# Around One Arginine: A Minibinder for a Bacterial Acylphosphatase

## The arginine at the centre

The most distinctive residue of this site is an arginine that follows a glycine-rich loop. The target is a bacterial acylphosphatase, and in this enzyme family the conserved arginine of that loop helps hold the substrate's phosphate group. For a binder, it offers a positive charge set among exposed backbone and aromatic side chains.

Target sequence: MKDGNMKIRIRYRFTGYVQGVGFRFRAYHAARLLGLAGWVQNEPDGSVTVEVQGERREIDAMLEMIERGRYIGIDHVDSEKLPVDPDEYSFEIKD

Starting binder sequence: NNLSKEEREEIKEKILAILEKIFFEIDELMEYYEKKEDTDPKAKKIIDALIKMLGAIDDIVAKL

Here is the predicted structure of the unmutated complex.
Amino acid sequence: MKDGNMKIRIRYRFTGYVQGVGFRFRAYHAARLLGLAGWVQNEPDGSVTVEVQGERREIDAMLEMIERGRYIGIDHVDSEKLPVDPDEYSFEIKD
Amino acid sequence: NNLSKEEREEIKEKILAILEKIFFEIDELMEYYEKKEDTDPKAKKIIDALIKMLGAIDDIVAKL
């Protein structure tokens, strides 16, 4: 078993100017391109939650792709490692 | 609303493909006007409008 192949799951909470600026679609697009599963959702307090699972390298690449949104203003990111859901294999935008 | 599950997924994927193309064309326009921000007095207003369009696409996709 190779080190880089382990699936992990992380919940991120992004604060700042993150709603109404294309954040959710950038996350969705990146996840589909990179083969990641999970979801992204706007929160009532103005933050955005991303739960994503896959290999660490692809998760890091997704975050990098989101940050390329030049008008996304991320002030802070909270993260929490979660158990993998073996039955989730698509990435969704939640309303 | 008697479409099969397969038919609904096909339509959703077609809509997503169209929205994806539009989203990244807007992104290219934003990059173009960012380079003009110092010399074109309308550039900031156009960028603001383009950002609102990106947000609207987010909302549409969330409802698919």

The arginine is the target's Arg24. Around it lie the loop residues Gly20, Val21 and Gly22, three more arginines (Arg26, Arg32 and Arg70), and the aromatic residues Phe25, Tyr28 and Tyr71. The target's own acids, Glu92 and Asp95, sit at one edge. The binder is a 64-residue minibinder that meets this surface with two helices.

The structures here are computed models, and so are the verdicts on whether an edit makes binding stronger, weaker or no different; nothing was measured. In each round, one or two edits were tried on the baseline, the best design so far. Edits predicted to improve it were kept, and all others were dropped.

## Acids, arginines and the glycine loop

Round 1 combined E13G and G55L. Together they were predicted to weaken binding greatly, and the baseline stayed as it was. In the baseline, the binder's Glu13, on helix 1, formed a salt bridge with the target's Arg32, while Gly55, on helix 2, only grazed the glycine loop at Gly20, Val21 and Gly22. The model settled on no clear placement for either new residue. Glycine has no side chain to carry a charge, so losing the partner of Arg32 probably contributed, but the share owed to G55L cannot be separated.

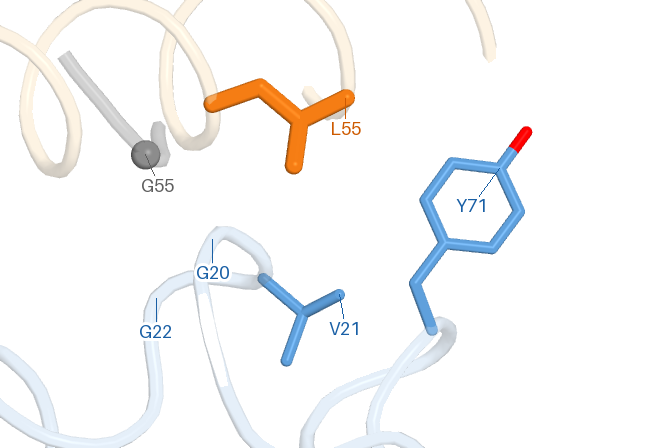
Close-up of the G55L edit near the target's Gly20, Val21, Gly22 and Tyr71, with the old side chain in gray, the new one in orange and the target's residues in blue. Dashes in these pictures mark polar contacts in a single prediction; the discussion ignores those that don't recur across predictions.

Round 2 tested D59Y alone, and the edit was predicted to be harmful. It was not kept. Asp59, on helix 2, had paired its negative charge with the target's Arg24, whereas tyrosine made only slight contact there. Two contacts elsewhere also disappeared: the binder's Glu13 with Arg32, and Glu34 with Tyr71. The likely reason is simple: tyrosine is neutral and cannot replace an acid's salt bridge to arginine.

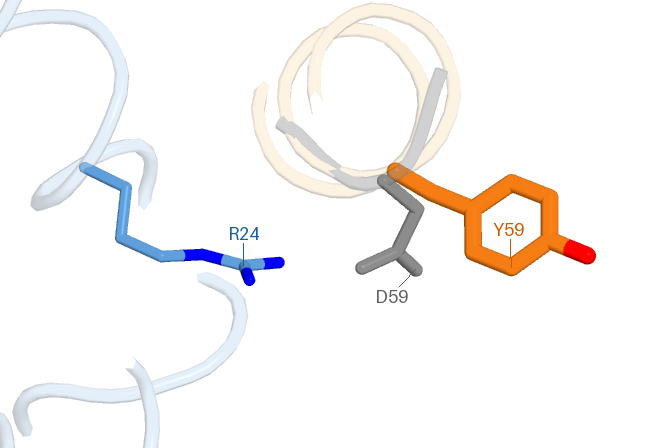
Close-up of the D59Y edit beside the target's Arg24.

In round 3, L54Y and D58Y were made together. The pair was expected to hurt binding badly, so the baseline did not change. Leu54 had touched the target only lightly, near Val21, Gly22 and Arg26. Asp58 had done far more: its side chain hydrogen-bonded to the backbone of Gly22, Phe23, Arg24 and Phe25, and it also formed a salt bridge with Arg24. Neither tyrosine could be placed reliably. Losing the small, charged Asp58 is the likelier cause, though the two edits were never tested apart.

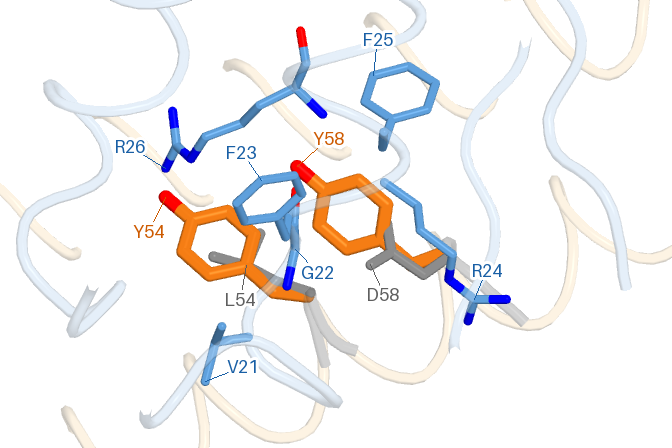
Close-up of the D58Y and L54Y edits, laid onto the earlier design's pose, near the target's Val21, Gly22, Phe23, Arg24, Phe25 and Arg26.

Round 4 moved to helix 1 with E20D and D27S, a pair predicted to weaken binding. Both were dropped. Glu20 had packed against the target's Phe25 and His29 and hydrogen-bonded to His29, while Asp27 had formed a salt bridge with Arg26. The model gave no dependable position for either replacement. Serine carries no charge to offer Arg26, and aspartate is shorter than glutamate, so either edit could have contributed.

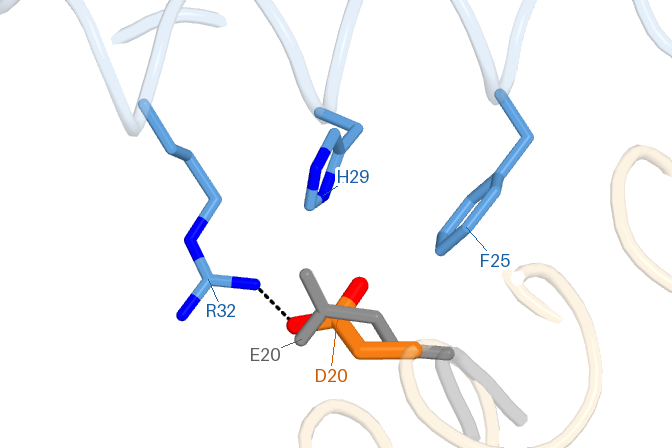
Close-up of the E20D edit near the target's Phe25, His29 and Arg32.

## The flanks: Tyr71, Phe25 and Asp95

Round 5 made a single edit, I47M, on helix 2. It was predicted to be harmful, and isoleucine stayed in the baseline. Methionine still packed against the target's Tyr71, just as isoleucine had. The differences lay elsewhere, where the binder's Glu34 lost its packing on Tyr71, Ile51 its contact with Val21, and Asp58 its packing on Gly22. Perhaps the more flexible methionine held this side of the interface less firmly.

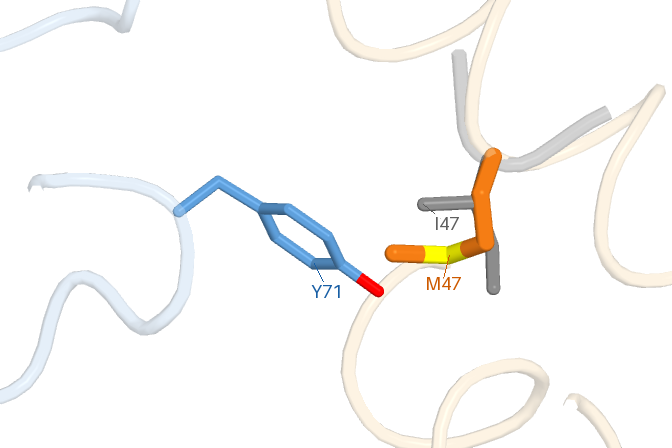
Close-up of the I47M edit beside the target's Tyr71.

Two more methionines came in round 6, as F23M and I51M. This pair, too, was predicted to weaken binding, and it was set aside. At position 23, on helix 1, methionine kept contact with the target's Phe25 and Arg26 but lost Gly22. At position 51, on helix 2, it stayed on Tyr71 but exchanged Val21 for Tyr17. The binder's Leu19, Glu31 and Leu54 gained contacts, while Phe24 lost His29 and Glu34 lost its packing on Arg70. With gains and losses so mixed, the contacts do not settle which edit mattered more.

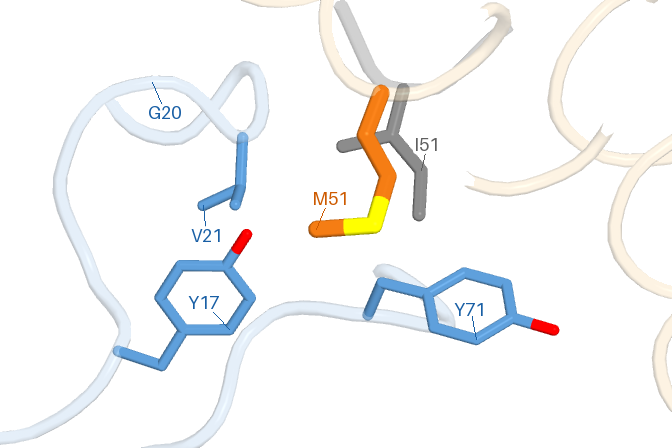
Close-up of the I51M edit near the target's Tyr17, Gly20, Val21 and Tyr71.

Round 7 tried K63L, near the end of helix 2, and the edit was predicted to be harmless, leaving binding about the same. With no gain to justify it, it was not carried forward. Lys63 had made only marginal contact with the target's Asp95, and leucine made no lasting contact at all. Meanwhile, the binder's Met30 and Glu31 picked up packing on Arg70. The lysine seems to have contributed little, despite its charge being opposite to that of Asp95.

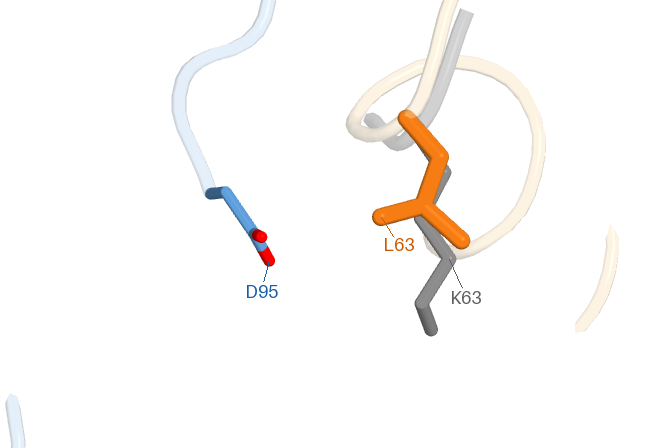
Close-up of the K63L edit near the target's Asp95.

Round 8 paired F23Y with D59H. The combination was expected to hurt, and the baseline kept Phe23 and Asp59. Phe23 had packed on the target's Gly22, Phe25 and Arg26, and Asp59 had formed its salt bridge with Arg24. Neither new side chain had a trustworthy position in the model. Histidine lacks the negative charge that suited Arg24, a loss consistent with D59Y, but the part played by F23Y remains open.

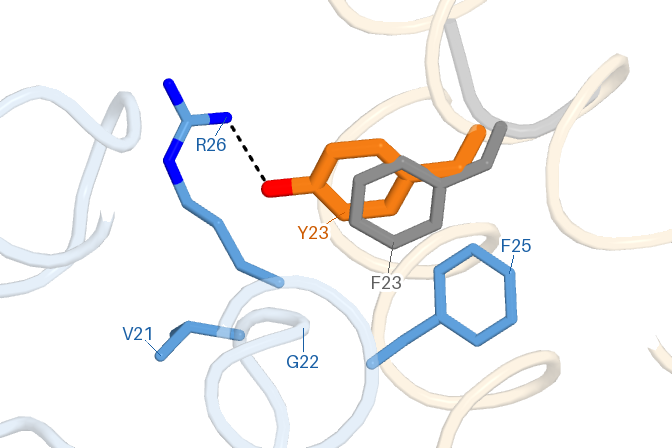
Close-up of the F23Y edit near the target's Val21, Gly22, Phe25 and Arg26.

In round 9, two glutamines were introduced, E34Q and I57Q. They were predicted to weaken binding and were discarded. Glu34, on helix 1, had formed a salt bridge with the target's Arg70, along with packing and a hydrogen bond at Tyr71. Ile57, on helix 2, had packed on Phe25. The model was unsure where either glutamine would sit. A polar side chain is a poor substitute for a greasy one against Phe25, which may be part of the reason.

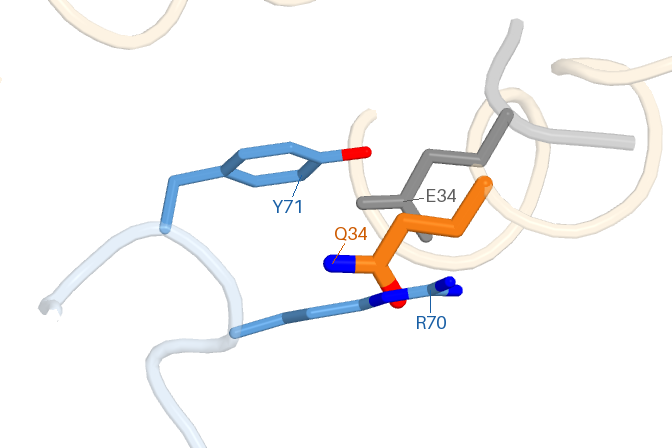
Close-up of the E34Q edit near the target's Arg70 and Tyr71.

## The Phe25–Tyr28 patch and the Arg70 corner

Round 10 changed one residue on helix 1, L16Y. This edit was predicted to strengthen binding, so Tyr16 joined the baseline. Leucine had packed only on the target's Tyr28. Tyrosine packed on Phe25, Tyr28 and Arg32 and added a hydrogen bond to His29. Farther along the helix, the binder's Glu31 gained packing and a salt bridge with Arg70. Tyrosine's larger aromatic ring, with its polar hydroxyl, probably suits this mixed aromatic and basic patch better than leucine does.

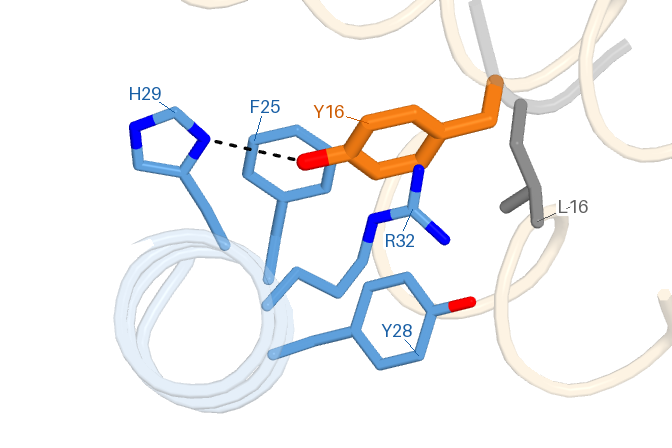
Close-up of the L16Y edit near the target's Phe25, Tyr28, His29 and Arg32.

Round 11 built on that design with E34H and V61F. The two edits together were predicted to be helpful, and both were kept. Histidine gave up glutamate's salt bridge with the target's Arg70 but hydrogen-bonded to both Arg70 and Tyr71 and packed on Arg70. On helix 2, phenylalanine touched the same residues as valine had: Phe25, Tyr28 and Ile93. The binder's Leu19 also gained packing on Phe25. Phenylalanine's larger aromatic surface may have helped, but the two edits were not separated.

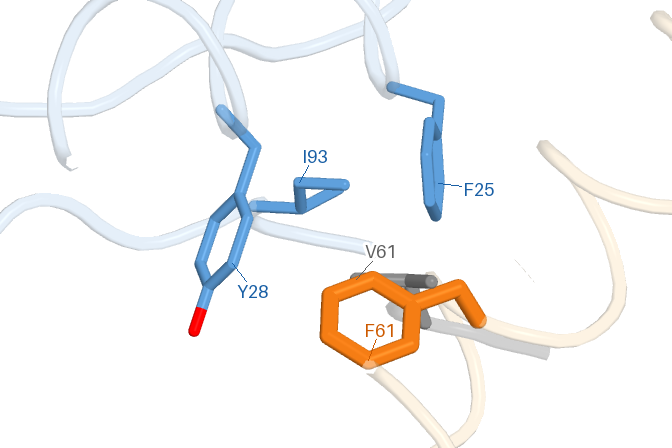
Close-up of the V61F edit near the target's Phe25, Tyr28 and Ile93.

Round 12 returned to position 63 with K63D. This time the edit was predicted to be harmful, and lysine remained. As before, Lys63 had barely reached the target's Asp95, and aspartate formed no stable contact. A second negative charge near Asp95 would be expected to repel it, which fits with neutral leucine having been tolerated here.

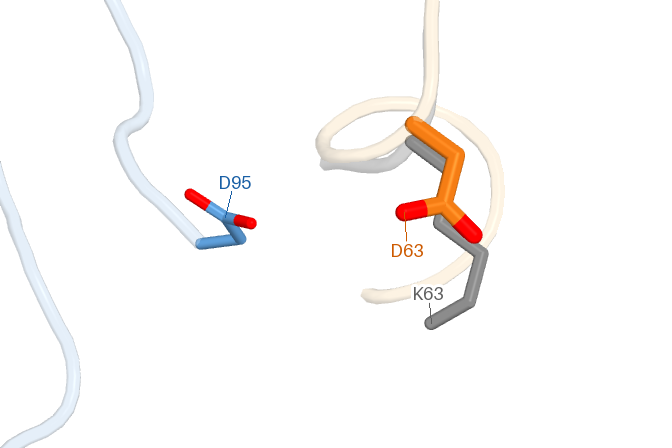
Close-up of the K63D edit near the target's Asp95.

Round 13 put F23V on helix 1 and I47W on helix 2. The pair was expected to weaken binding, and neither edit was adopted. Valine kept Phe23's packing on the target's Phe25 but lost Gly22 and Arg26. Tryptophan held on to Tyr71 and added Arg70, and the binder's Leu54 also reached Tyr71. Against that, Glu20 lost its packing on Phe25 and its hydrogen bond to His29, and Phe24 lost His29. Valine's smaller size may explain its shorter reach, though the blame cannot be divided with certainty.

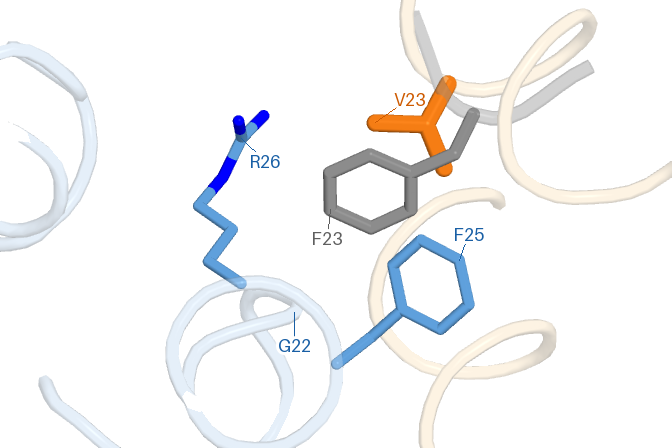
Close-up of the F23V edit near the target's Gly22, Phe25 and Arg26.

## From Arg70 back to Tyr28

Round 14 tested E31N on helix 1. Predicted binding was essentially unchanged, so the baseline kept glutamate. Glu31 had packed on the target's Arg70 and formed a salt bridge with it, while asparagine made a hydrogen bond instead. A polar neutral side chain can still satisfy an arginine in part, which may be enough at this position.

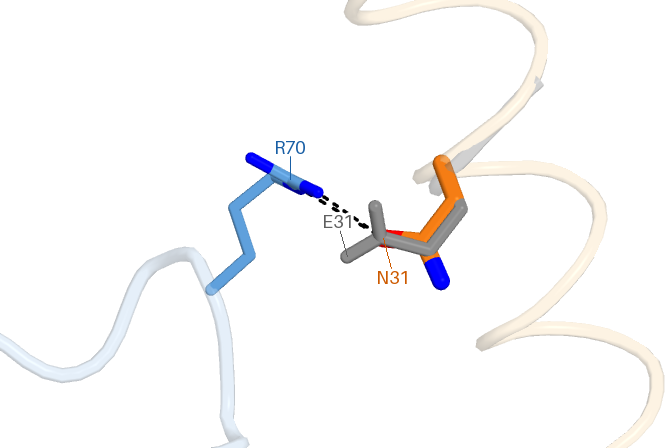
Close-up of the E31N edit beside the target's Arg70.

In round 15, Y16L put leucine back at position 16, now in the presence of His34 and Phe61. It was predicted to weaken binding greatly, and Tyr16 stayed. Leucine only skimmed the target's Tyr28, giving up the packing on Phe25 and Arg32 and the hydrogen bond to His29. The binder's Glu13 lost its salt bridge with Arg32, Leu19 lost Phe25, and Glu20 lost its packing on His29, while Phe24 gained Phe25. Leucine's smaller, wholly nonpolar side chain is the probable reason.

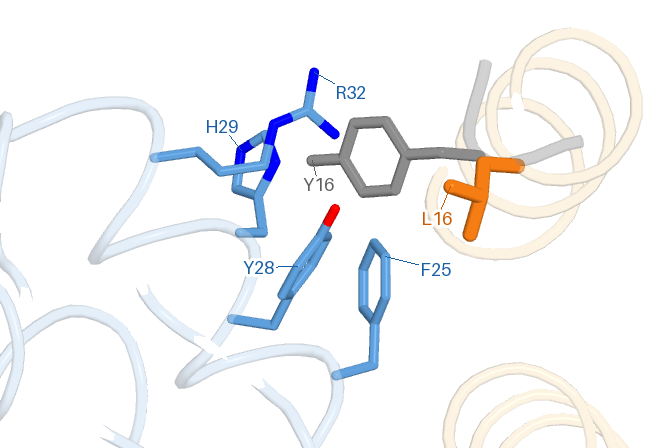
Close-up of the Y16L edit near the target's Phe25, Tyr28, His29 and Arg32.

Round 16 combined M30I on helix 1 with E37R in the loop between the helices. Together they were predicted to strengthen binding, and both entered the baseline. Isoleucine packed on the target's Tyr71 as methionine had. Glu37 had come only marginally close to Tyr71, and arginine made no lasting contact. The contacts therefore do not explain the gain, nor do they show which edit produced it.

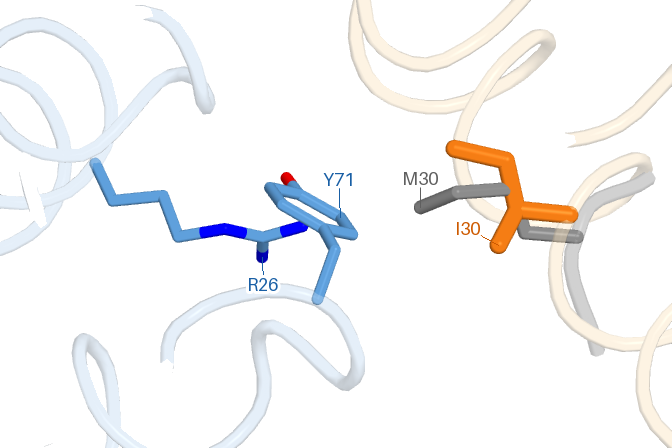
Close-up of the M30I edit near the target's Arg26 and Tyr71.

Round 17 paired E20D with F61Y, and the two were expected to hurt binding severely. Both were rejected. Aspartate kept its packing on the target's Phe25 and formed a salt bridge with Arg32, but lost His29. Tyrosine at position 61 kept every contact phenylalanine had made. Elsewhere, the binder's Lys12 lost its salt bridge with Glu92, and Tyr16 lost both Phe25 and its hydrogen bond to His29, though Phe24 gained Phe25. Aspartate's shorter side chain may have disturbed the His29 region, but F61Y cannot be cleared.

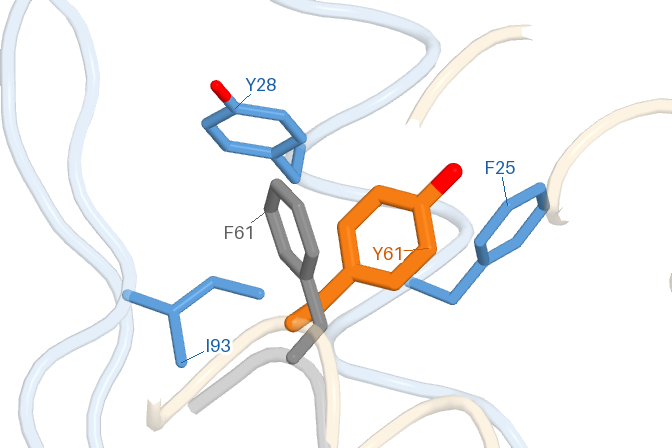
Close-up of the F61Y edit near the target's Phe25, Tyr28 and Ile93.

Round 18 brought F23Y back, this time with I57L. A large loss of binding was predicted, and the baseline was left alone. Tyr23 kept all of Phe23's packing, on the target's Gly22, Phe25 and Arg26, and even added a hydrogen bond to the backbone of Gly22. Leu57, by contrast, lost the steady packing on Phe25 that Ile57 had provided. That points towards position 57, but only tentatively, since an added hydrogen bond does not prove F23Y harmless.

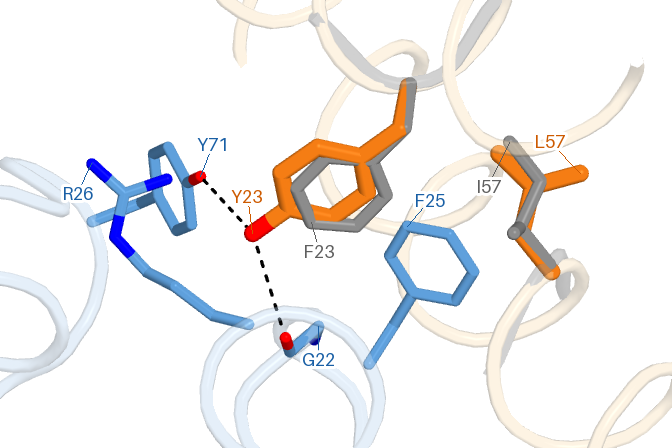
Close-up of the F23Y and I57L edits near the target's Gly22, Phe25, Arg26 and Tyr71.

Round 19 repeated Y16L on the baseline that now carried Ile30 and Arg37. Once more, the edit was predicted to be strongly harmful, and it was not kept. Leucine again made only faint contact with the target's Tyr28. The binder's Lys12 lost its salt bridge with Glu92, Leu19 its packing on Phe25, and Asp58 its packing on the same phenylalanine. The same inference holds: leucine is too small and nonpolar to do tyrosine's work here.

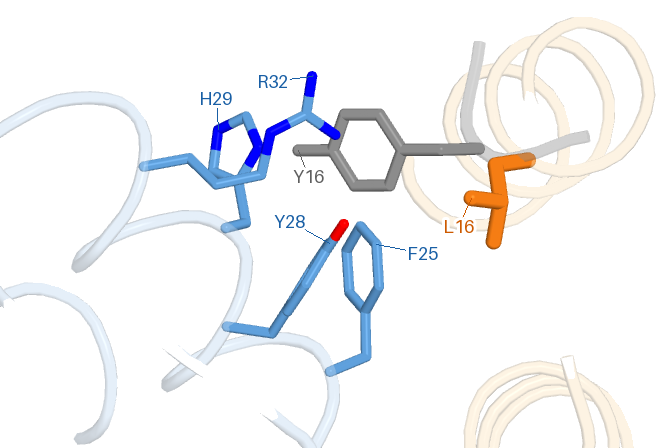
Close-up of the Y16L edit in the later baseline, near the target's Phe25, Tyr28, His29 and Arg32.

## What this target wants from a binder

The best design overall was the baseline set in round 16. It differs from the start by L16Y, E34H, V61F, M30I and E37R, and is predicted to bind far more strongly.

Final binder sequence: NNLSKEEREEIKEKIYAILEKIFFEIDELIEYYHKKRDTDPKAKKIIDALIKMLGAIDDIFAKL

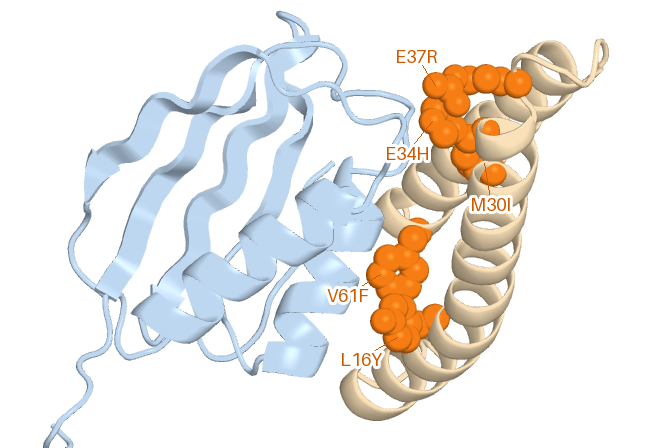
The whole final complex, with the target in pale blue, the binder in pale orange and the side chains that differ from the start shown as orange spheres.

The predictions favor acids opposite the target's arginines. Asp59 has the clearest support: replacing it with tyrosine alone was predicted to hurt, and histidine fared no better in a pair. Asp58, which faces Arg24 and the nearby backbone, Glu13, opposite Arg32, and Asp27, opposite Arg26, appear to follow the same rule, but each was changed only alongside another residue. Glu20 seems to need its full length, since both pairs containing aspartate there were predicted to be worse.

The rule has limits around Arg70. Asparagine was tolerated at position 31, and histidine at position 34 was part of a helpful pair, whereas glutamine there was part of a harmful one. Polar groups that can hydrogen-bond may serve in this corner, but not interchangeably.

The firmest single lesson is Tyr16. Introducing it was predicted to help, and removing it was predicted to hurt greatly in two different baselines. The patch formed by Phe25, Tyr28, Arg32 and His29 appears to want a large aromatic side chain that also has a polar group.

Elsewhere, the predictions favor well-fitted hydrophobic side chains. Phe23 was never improved upon by methionine, tyrosine or valine, although each was tested in a pair. Ile57 likewise outperformed glutamine and leucine in paired tests, and Phe61 is favored with similar caution. Facing Tyr71, Ile47 was better than methionine in a direct test, and pairs that replaced it with tryptophan or changed Ile51 to methionine were also predicted to be worse. Ile30 arrived in a helpful pair, so its own contribution is unknown.

What to avoid follows from the same chemistry: neutral replacements for the acids facing Arg24, added negative charge near Asp95, and a small nonpolar residue at position 16. It also seems prudent to leave Gly55 and Leu54 alone beside the glycine loop, though bulkier residues there were tested only in combination. Contacts alone are an incomplete guide, because several edits kept theirs and were still predicted to change binding.